# Fitting an antibody to the helical face of a dioxygenase

The surface this antibody covers is built from helices, with a hydrophobic patch beside a stretch rich in arginine and lysine. It belongs to an extradiol ring-cleavage dioxygenase from Oceanospirillaceae, and the sequence may be just one domain of the protein.

Target: MKRDVIERVLWSLSIDRFSKVKFKENPNKFLMRFALEDADIEKILSFDVKALQEMGVNPMLTMGYWVEMSPDKSMRTYNQKLGSDGVHSASIKG

Starting antibody Fv: VH: QVQLVQSGAEVKKPGASVKVSCKGSGYNIFFYNMHWVRQAPGQRLEWIGEIYALYNYRKYNQKFKGRVTLTVDISASTAYMELSSLRSEDTAVYYCARDGPSLGGYEGFDIWGQGTLVTVSS VL: DVVMTQSPLSLPVTPGEPASISCRSSQSLVDEDGNGLFNWYLQKPGQSPQLLIYGISNRASGVPDRFSGSGSGTDFTLKISRVEAEDVGVYYCMQESPSTITFGQGTKVEIK

All structures and binding outcomes here are computational estimates, and none has been measured.

Antibody residues are marked HC (heavy chain) or LC (light chain) and numbered sequentially along each chain. Unmarked residues are the target's. Each mutant is made from and compared with the reference, the best design so far, which changes only where stated.

## The light chain loops and HC CDR3

Problem: What does G to T at LC position 36 do?

Solution: Predicted binding is about the same, so the replacement is not kept. Neither residue touches the target steadily. Nearby, LC D33 gains a salt bridge to R33 while LC N35 loses its hydrogen bond to E25, shifts that may offset each other.

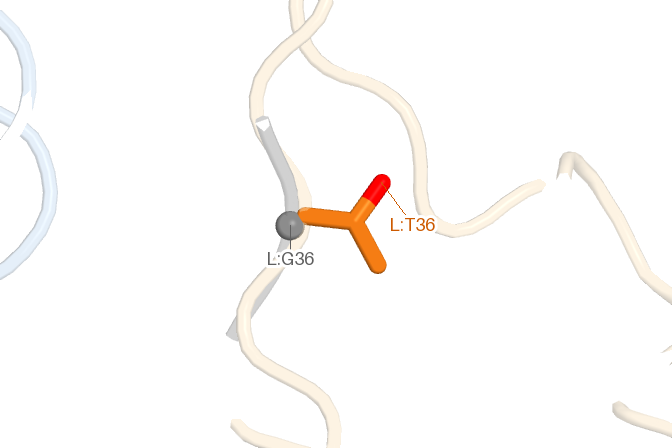
G to T at LC position 36, old residue in gray and new in orange, with no target residue (blue in these close-ups) near enough to draw. In every panel, a dashed line is a polar contact in that particular model; some don't hold up in repeat predictions, and the text doesn't count them.

Problem: What about G to W at HC position 104 with Y to W at HC position 106?

Solution: Computed binding goes down sharply. In the reference, HC G104 grazes K20, K24 and M69, and HC Y106 rests against R17. The mutant has no reliable pose, perhaps because the loop cannot accommodate so much bulk.

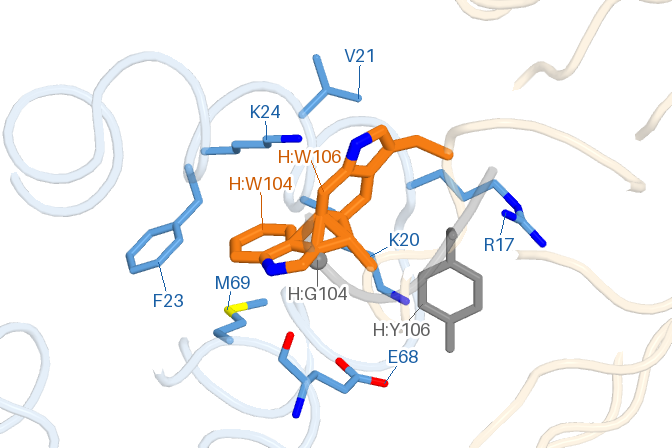
Tryptophans at HC positions 104 and 106, with target residues including R17, K20, K24 and M69.

Problem: How does D to Y at LC position 31 fare alongside E to A at LC position 96?

Solution: Predicted binding is far weaker, and the antibody cannot be placed with confidence. The replacements remove salt bridges from LC D31 to K22 and from LC E96 to R17, though their separate costs are unknown.

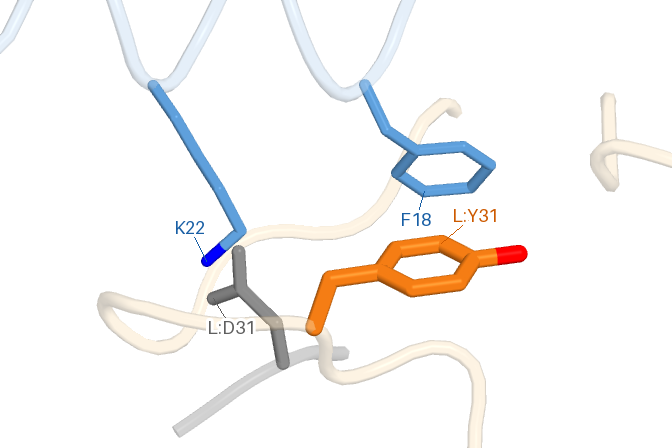
D to Y at LC position 31, laid onto the reference pose beside F18 and K22.

Problem: What follows from D to H at LC position 33 and N to M at LC position 35?

Solution: Computed binding goes down, with an uncertain pose. LC D33 pairs with K22 and K29 in the reference, and LC N35 hydrogen-bonds to E25. Histidine lacks the negative charge and methionine cannot donate that bond, so either could be responsible.

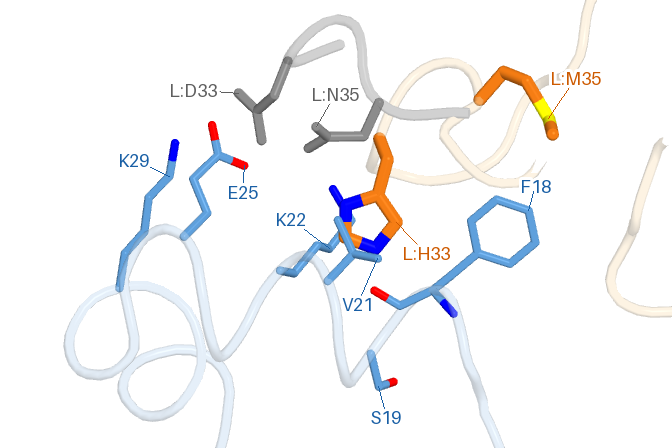
Histidine and methionine at LC positions 33 and 35, laid onto the reference pose near V21, K22, E25 and K29.

Problem: What happens with L to D at HC position 103 and E to L at LC position 96?

Solution: Predicted binding is stronger, and this mutant becomes the reference. LC L96 gives up the salt bridge to R17 but still lies against it, plausibly suiting the hydrocarbon part of the arginine. HC L103 only brushes K24, and its replacement has no steady partner. Elsewhere, HC L54 gains contact with G64, HC Y106 with V21 and LC D31 with F18. Neither replacement can take sole credit.

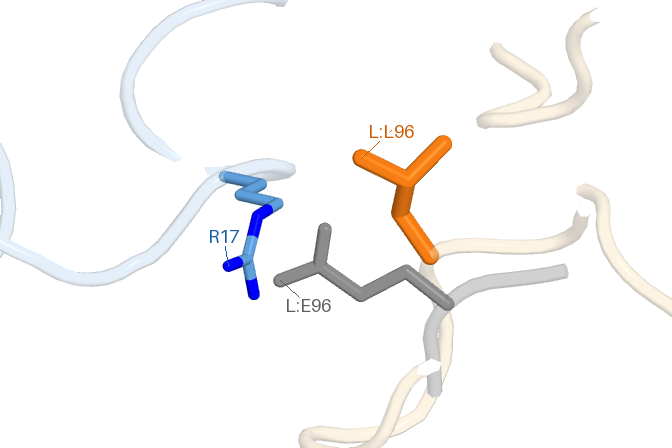
E to L at LC position 96, beside R17.

## The hydrophobic patch and the charged stretch

Problem: What is the effect of L to K at HC position 54?

Solution: Computed binding goes down steeply, leaving no dependable pose. HC L54 sits against G64, among largely nonpolar target residues, where a charge is probably costly to bury.

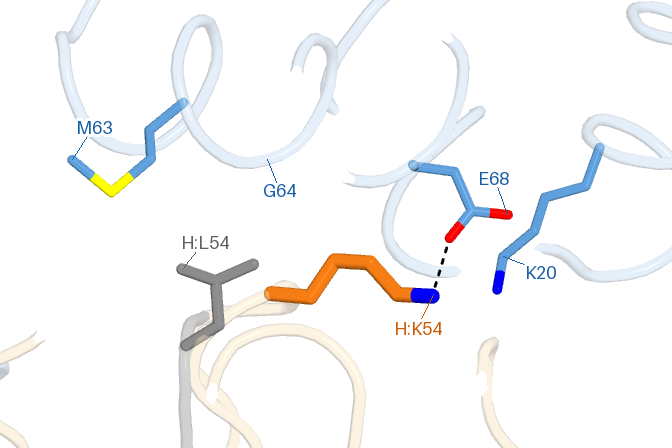
L to K at HC position 54, with K20, M63, G64 and E68.

Problem: And F to S at HC position 31?

Solution: Predicted binding is much weaker. The phenylalanine nestles against V67, M75 and I92, whereas serine only skims V67. Losing that hydrophobic cover is the likely cause, although the salt bridge from LC E32 to K22 also disappears.

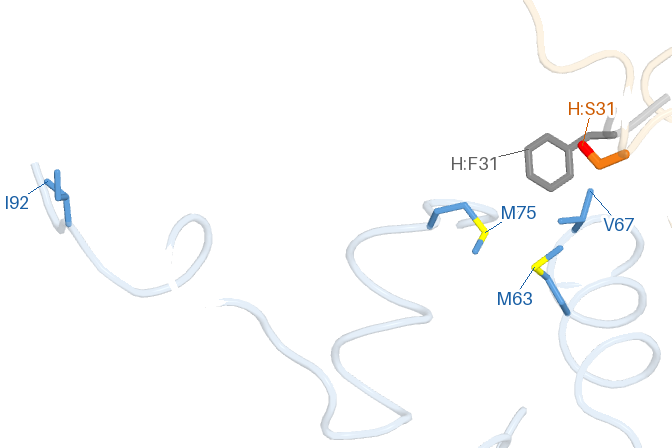
F to S at HC position 31, with M63, V67, M75 and I92.

Problem: How does G to I at HC position 105 combine with D to Y at LC position 33?

Solution: Computed binding goes down a long way, and no clear pose emerges. HC G105 lightly touches R17, K20, V21 and K24, so isoleucine may crowd that helix. Tyrosine also cannot reproduce the salt bridge from LC D33 to K29.

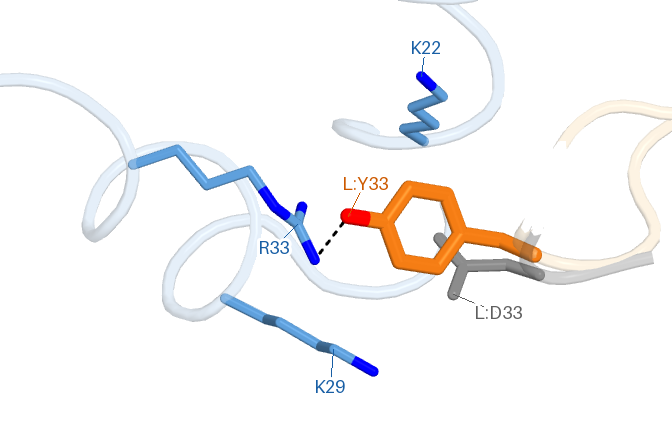
D to Y at LC position 33, with K22, K29 and R33.

Problem: What does Y to L at HC position 55 bring?

Solution: Computed binding goes up, making this the new reference. Leucine keeps the tyrosine's contacts with W11 and L61 and trades S14 and G64 for M60, which HC L54 now reaches too. A smaller, fully nonpolar side chain seems to fit this patch better.

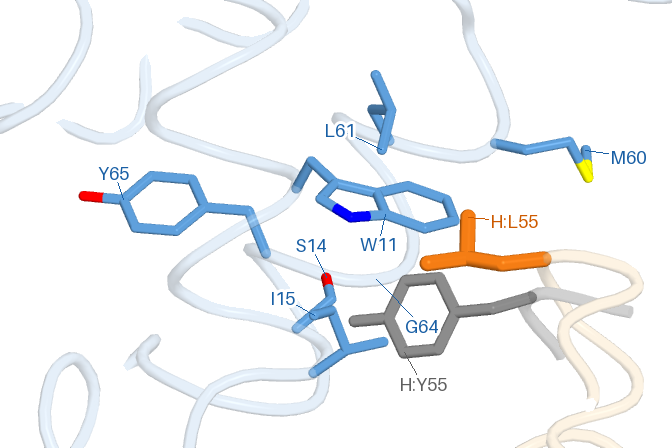
Y to L at HC position 55, with W11, S14, M60, L61 and G64 among its neighbours.

## HC CDR2 and the surroundings of R17

Problem: What comes of Y to E at HC position 52?

Solution: Predicted binding is far weaker, with no trustworthy pose. HC Y52 only grazes S14, I15 and G64 in the reference, so its contacts explain little. Repulsion between glutamate and nearby E68 is one possibility.

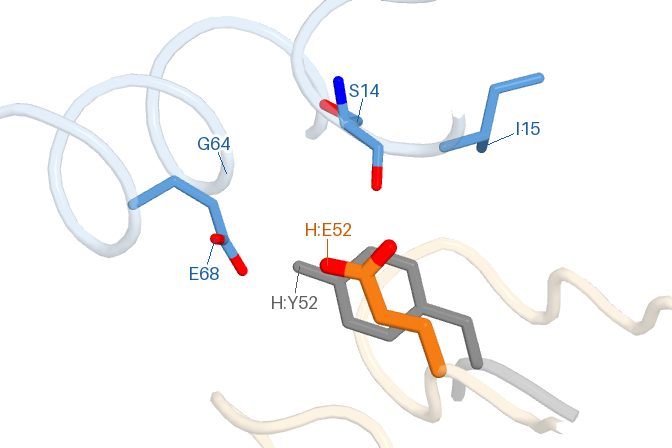
Y to E at HC position 52, with S14, I15, G64 and E68.

Problem: What about Y to N at HC position 52, together with L to E at LC position 96?

Solution: Computed binding goes down. HC N52 meets I15 and LC E96 regains its salt bridge to R17, while HC L54 loses G64. Either replacement may be at fault, but the restored charge pair is not enough to carry the mutant.

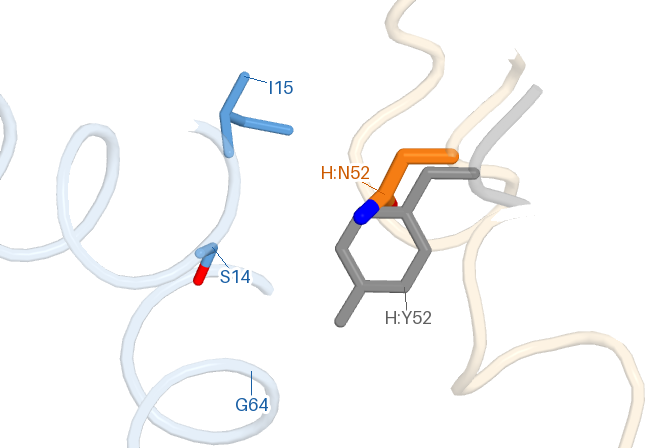
Y to N at HC position 52, with S14, I15 and G64.

Problem: How does L to S at LC position 96 do on its own?

Solution: Predicted binding is weaker. Both residues touch R17, so the contacts do not explain the difference. Leucine's larger nonpolar surface may cover the arginine better, which would also fit the mutants involving glutamate or alanine here.

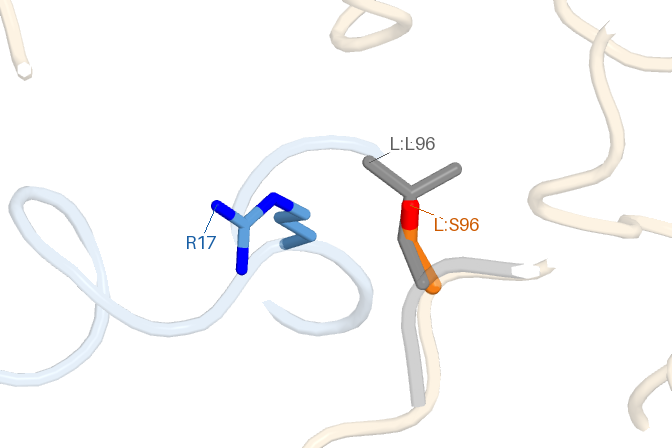
L to S at LC position 96, beside R17.

Problem: What changes with L to I at LC position 37?

Solution: Computed binding goes down, even though isoleucine keeps R17 and F18 and adds V21. The contacts offer no explanation, though branching closer to the backbone may suit the loop less well.

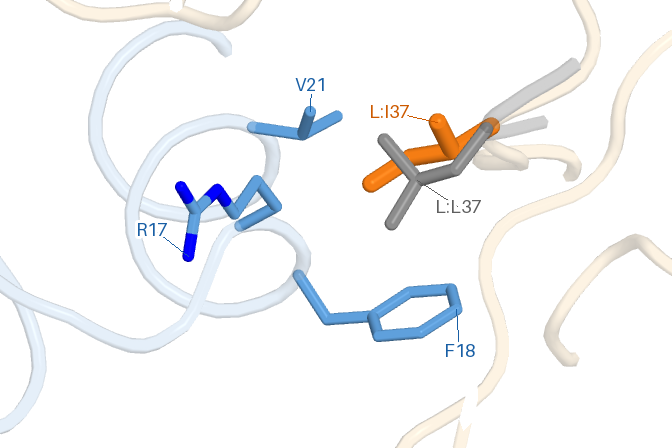
L to I at LC position 37, with R17, F18 and V21.

Problem: Where do Y to S at HC position 52 and Y to I at HC position 106 lead?

Solution: Predicted binding is much weaker, and the pose is unresolved. The replacements remove one ring near S14 and I15 and another against V21. Either may help fill the interface or support its own loop.

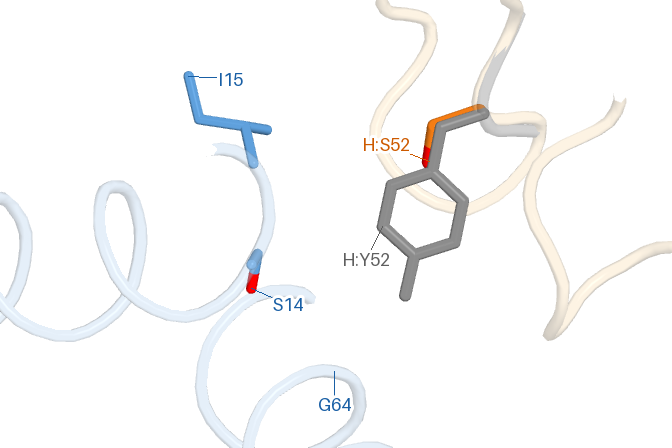
Y to S at HC position 52, with S14, I15 and G64.

Problem: What does L to I at HC position 54 do?

Solution: Computed binding goes down. Isoleucine holds on to M60 and M63 but loses G64, and neighbouring HC L55 loses M60. Shape appears to matter here as well as hydrophobicity.

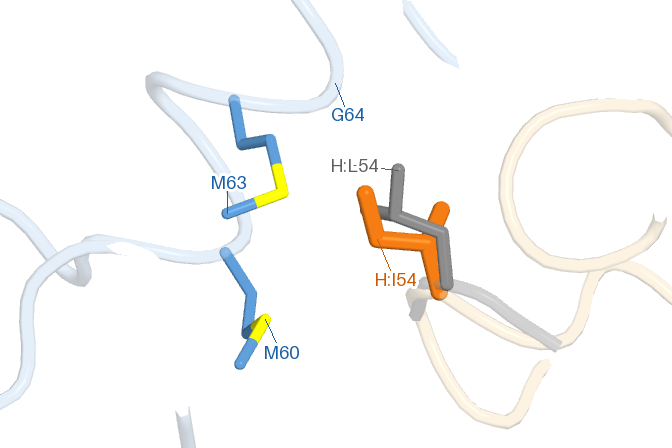
L to I at HC position 54, with M60, M63 and G64.

## Along the target from R17 to E25

Problem: What results from N to Y at LC position 35 with G to T at LC position 36?

Solution: Predicted binding is stronger, and both replacements enter the reference. LC Y35 keeps the asparagine's contact with V21 and hydrogen bond to E25, and also lies against F18, K22 and E25. LC T36 just brushes F18, while LC D33 gains a salt bridge to R33. Since the threonine alone makes little difference in the starting design, the tyrosine is the likelier contributor.

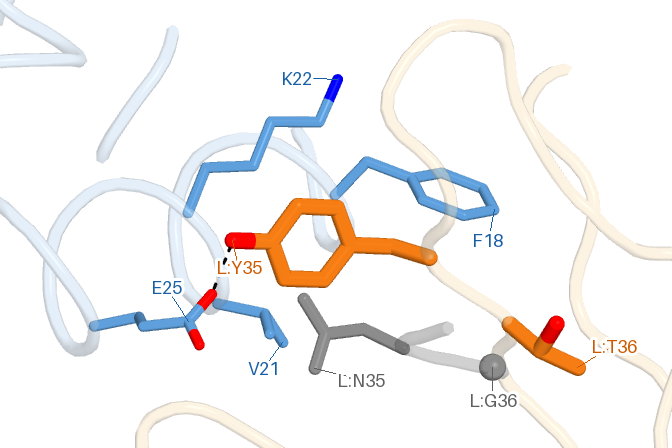
N to Y at LC position 35 and G to T at LC position 36, with F18, V21, K22 and E25.

Problem: How do E to Y at HC position 50 and G to L at HC position 104 fare?

Solution: Computed binding goes down heavily, without a credible pose. Tyrosine removes the salt bridge from HC E50 to R17, and leucine adds bulk where HC G104 skims V21 and K24. Either could account for the drop.

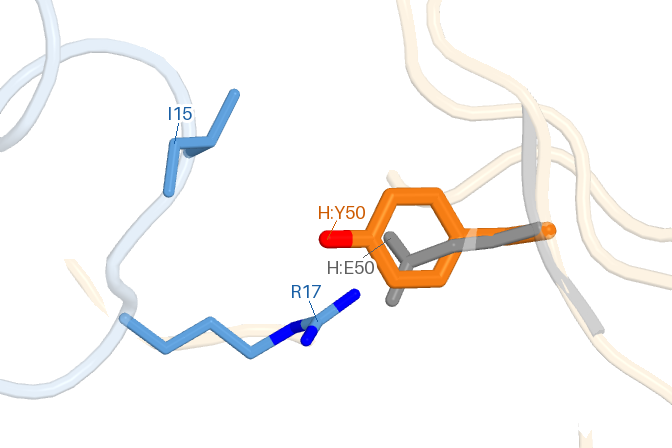
E to Y at HC position 50, laid onto the reference pose beside I15 and R17.

## The whole interface

The best design of the series carries Y to L at HC position 55, L to D at HC position 103, N to Y at LC position 35, G to T at LC position 36 and E to L at LC position 96. Its predicted binding is far stronger than the starting design's, and its interface is modelled with confidence.

Best design: VH: QVQLVQSGAEVKKPGASVKVSCKGSGYNIFFYNMHWVRQAPGQRLEWIGEIYALLNYRKYNQKFKGRVTLTVDISASTAYMELSSLRSEDTAVYYCARDGPSDGGYEGFDIWGQGTLVTVSS VL: DVVMTQSPLSLPVTPGEPASISCRSSQSLVDEDGYTLFNWYLQKPGQSPQLLIYGISNRASGVPDRFSGSGSGTDFTLKISRVEAEDVGVYYCMQLSPSTITFGQGTKVEIK

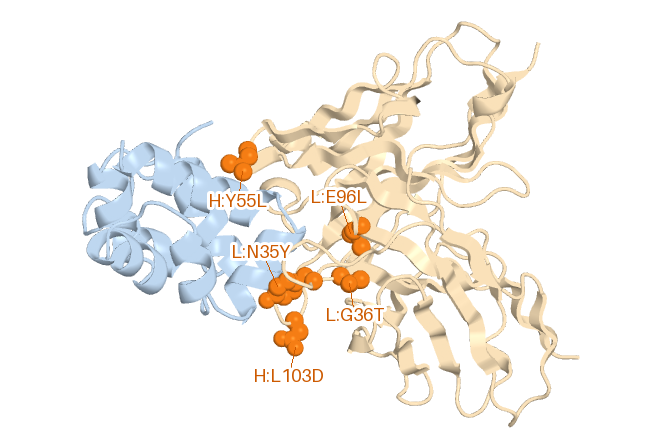
The whole complex, with the target in pale blue, the antibody in pale orange and side chains that differ from the start as orange spheres.

On the hydrophobic patch, the predictions favor closely fitting nonpolar side chains: phenylalanine at HC position 31 against M63, V67 and M75, and leucines at HC positions 54 and 55 across W11, M60, L61 and G64.

Around R17, the favored arrangement combines salt bridges from HC E50 and HC D99 with leucines at LC positions 37 and 96. Further along, it places tyrosine at LC position 35 across F18, V21, K22 and E25, with aspartates at LC positions 31 and 33 facing K22.

The predictions argue against serine at HC position 31 or LC position 96, glutamate at HC position 52, lysine at HC position 54, and isoleucine at HC position 54 or LC position 37. Less certainly, because the evidence comes mostly from paired replacements, they favor keeping the acids that face R17 and K22, the tyrosines at HC positions 52 and 106, and the glycines at HC positions 104 and 105.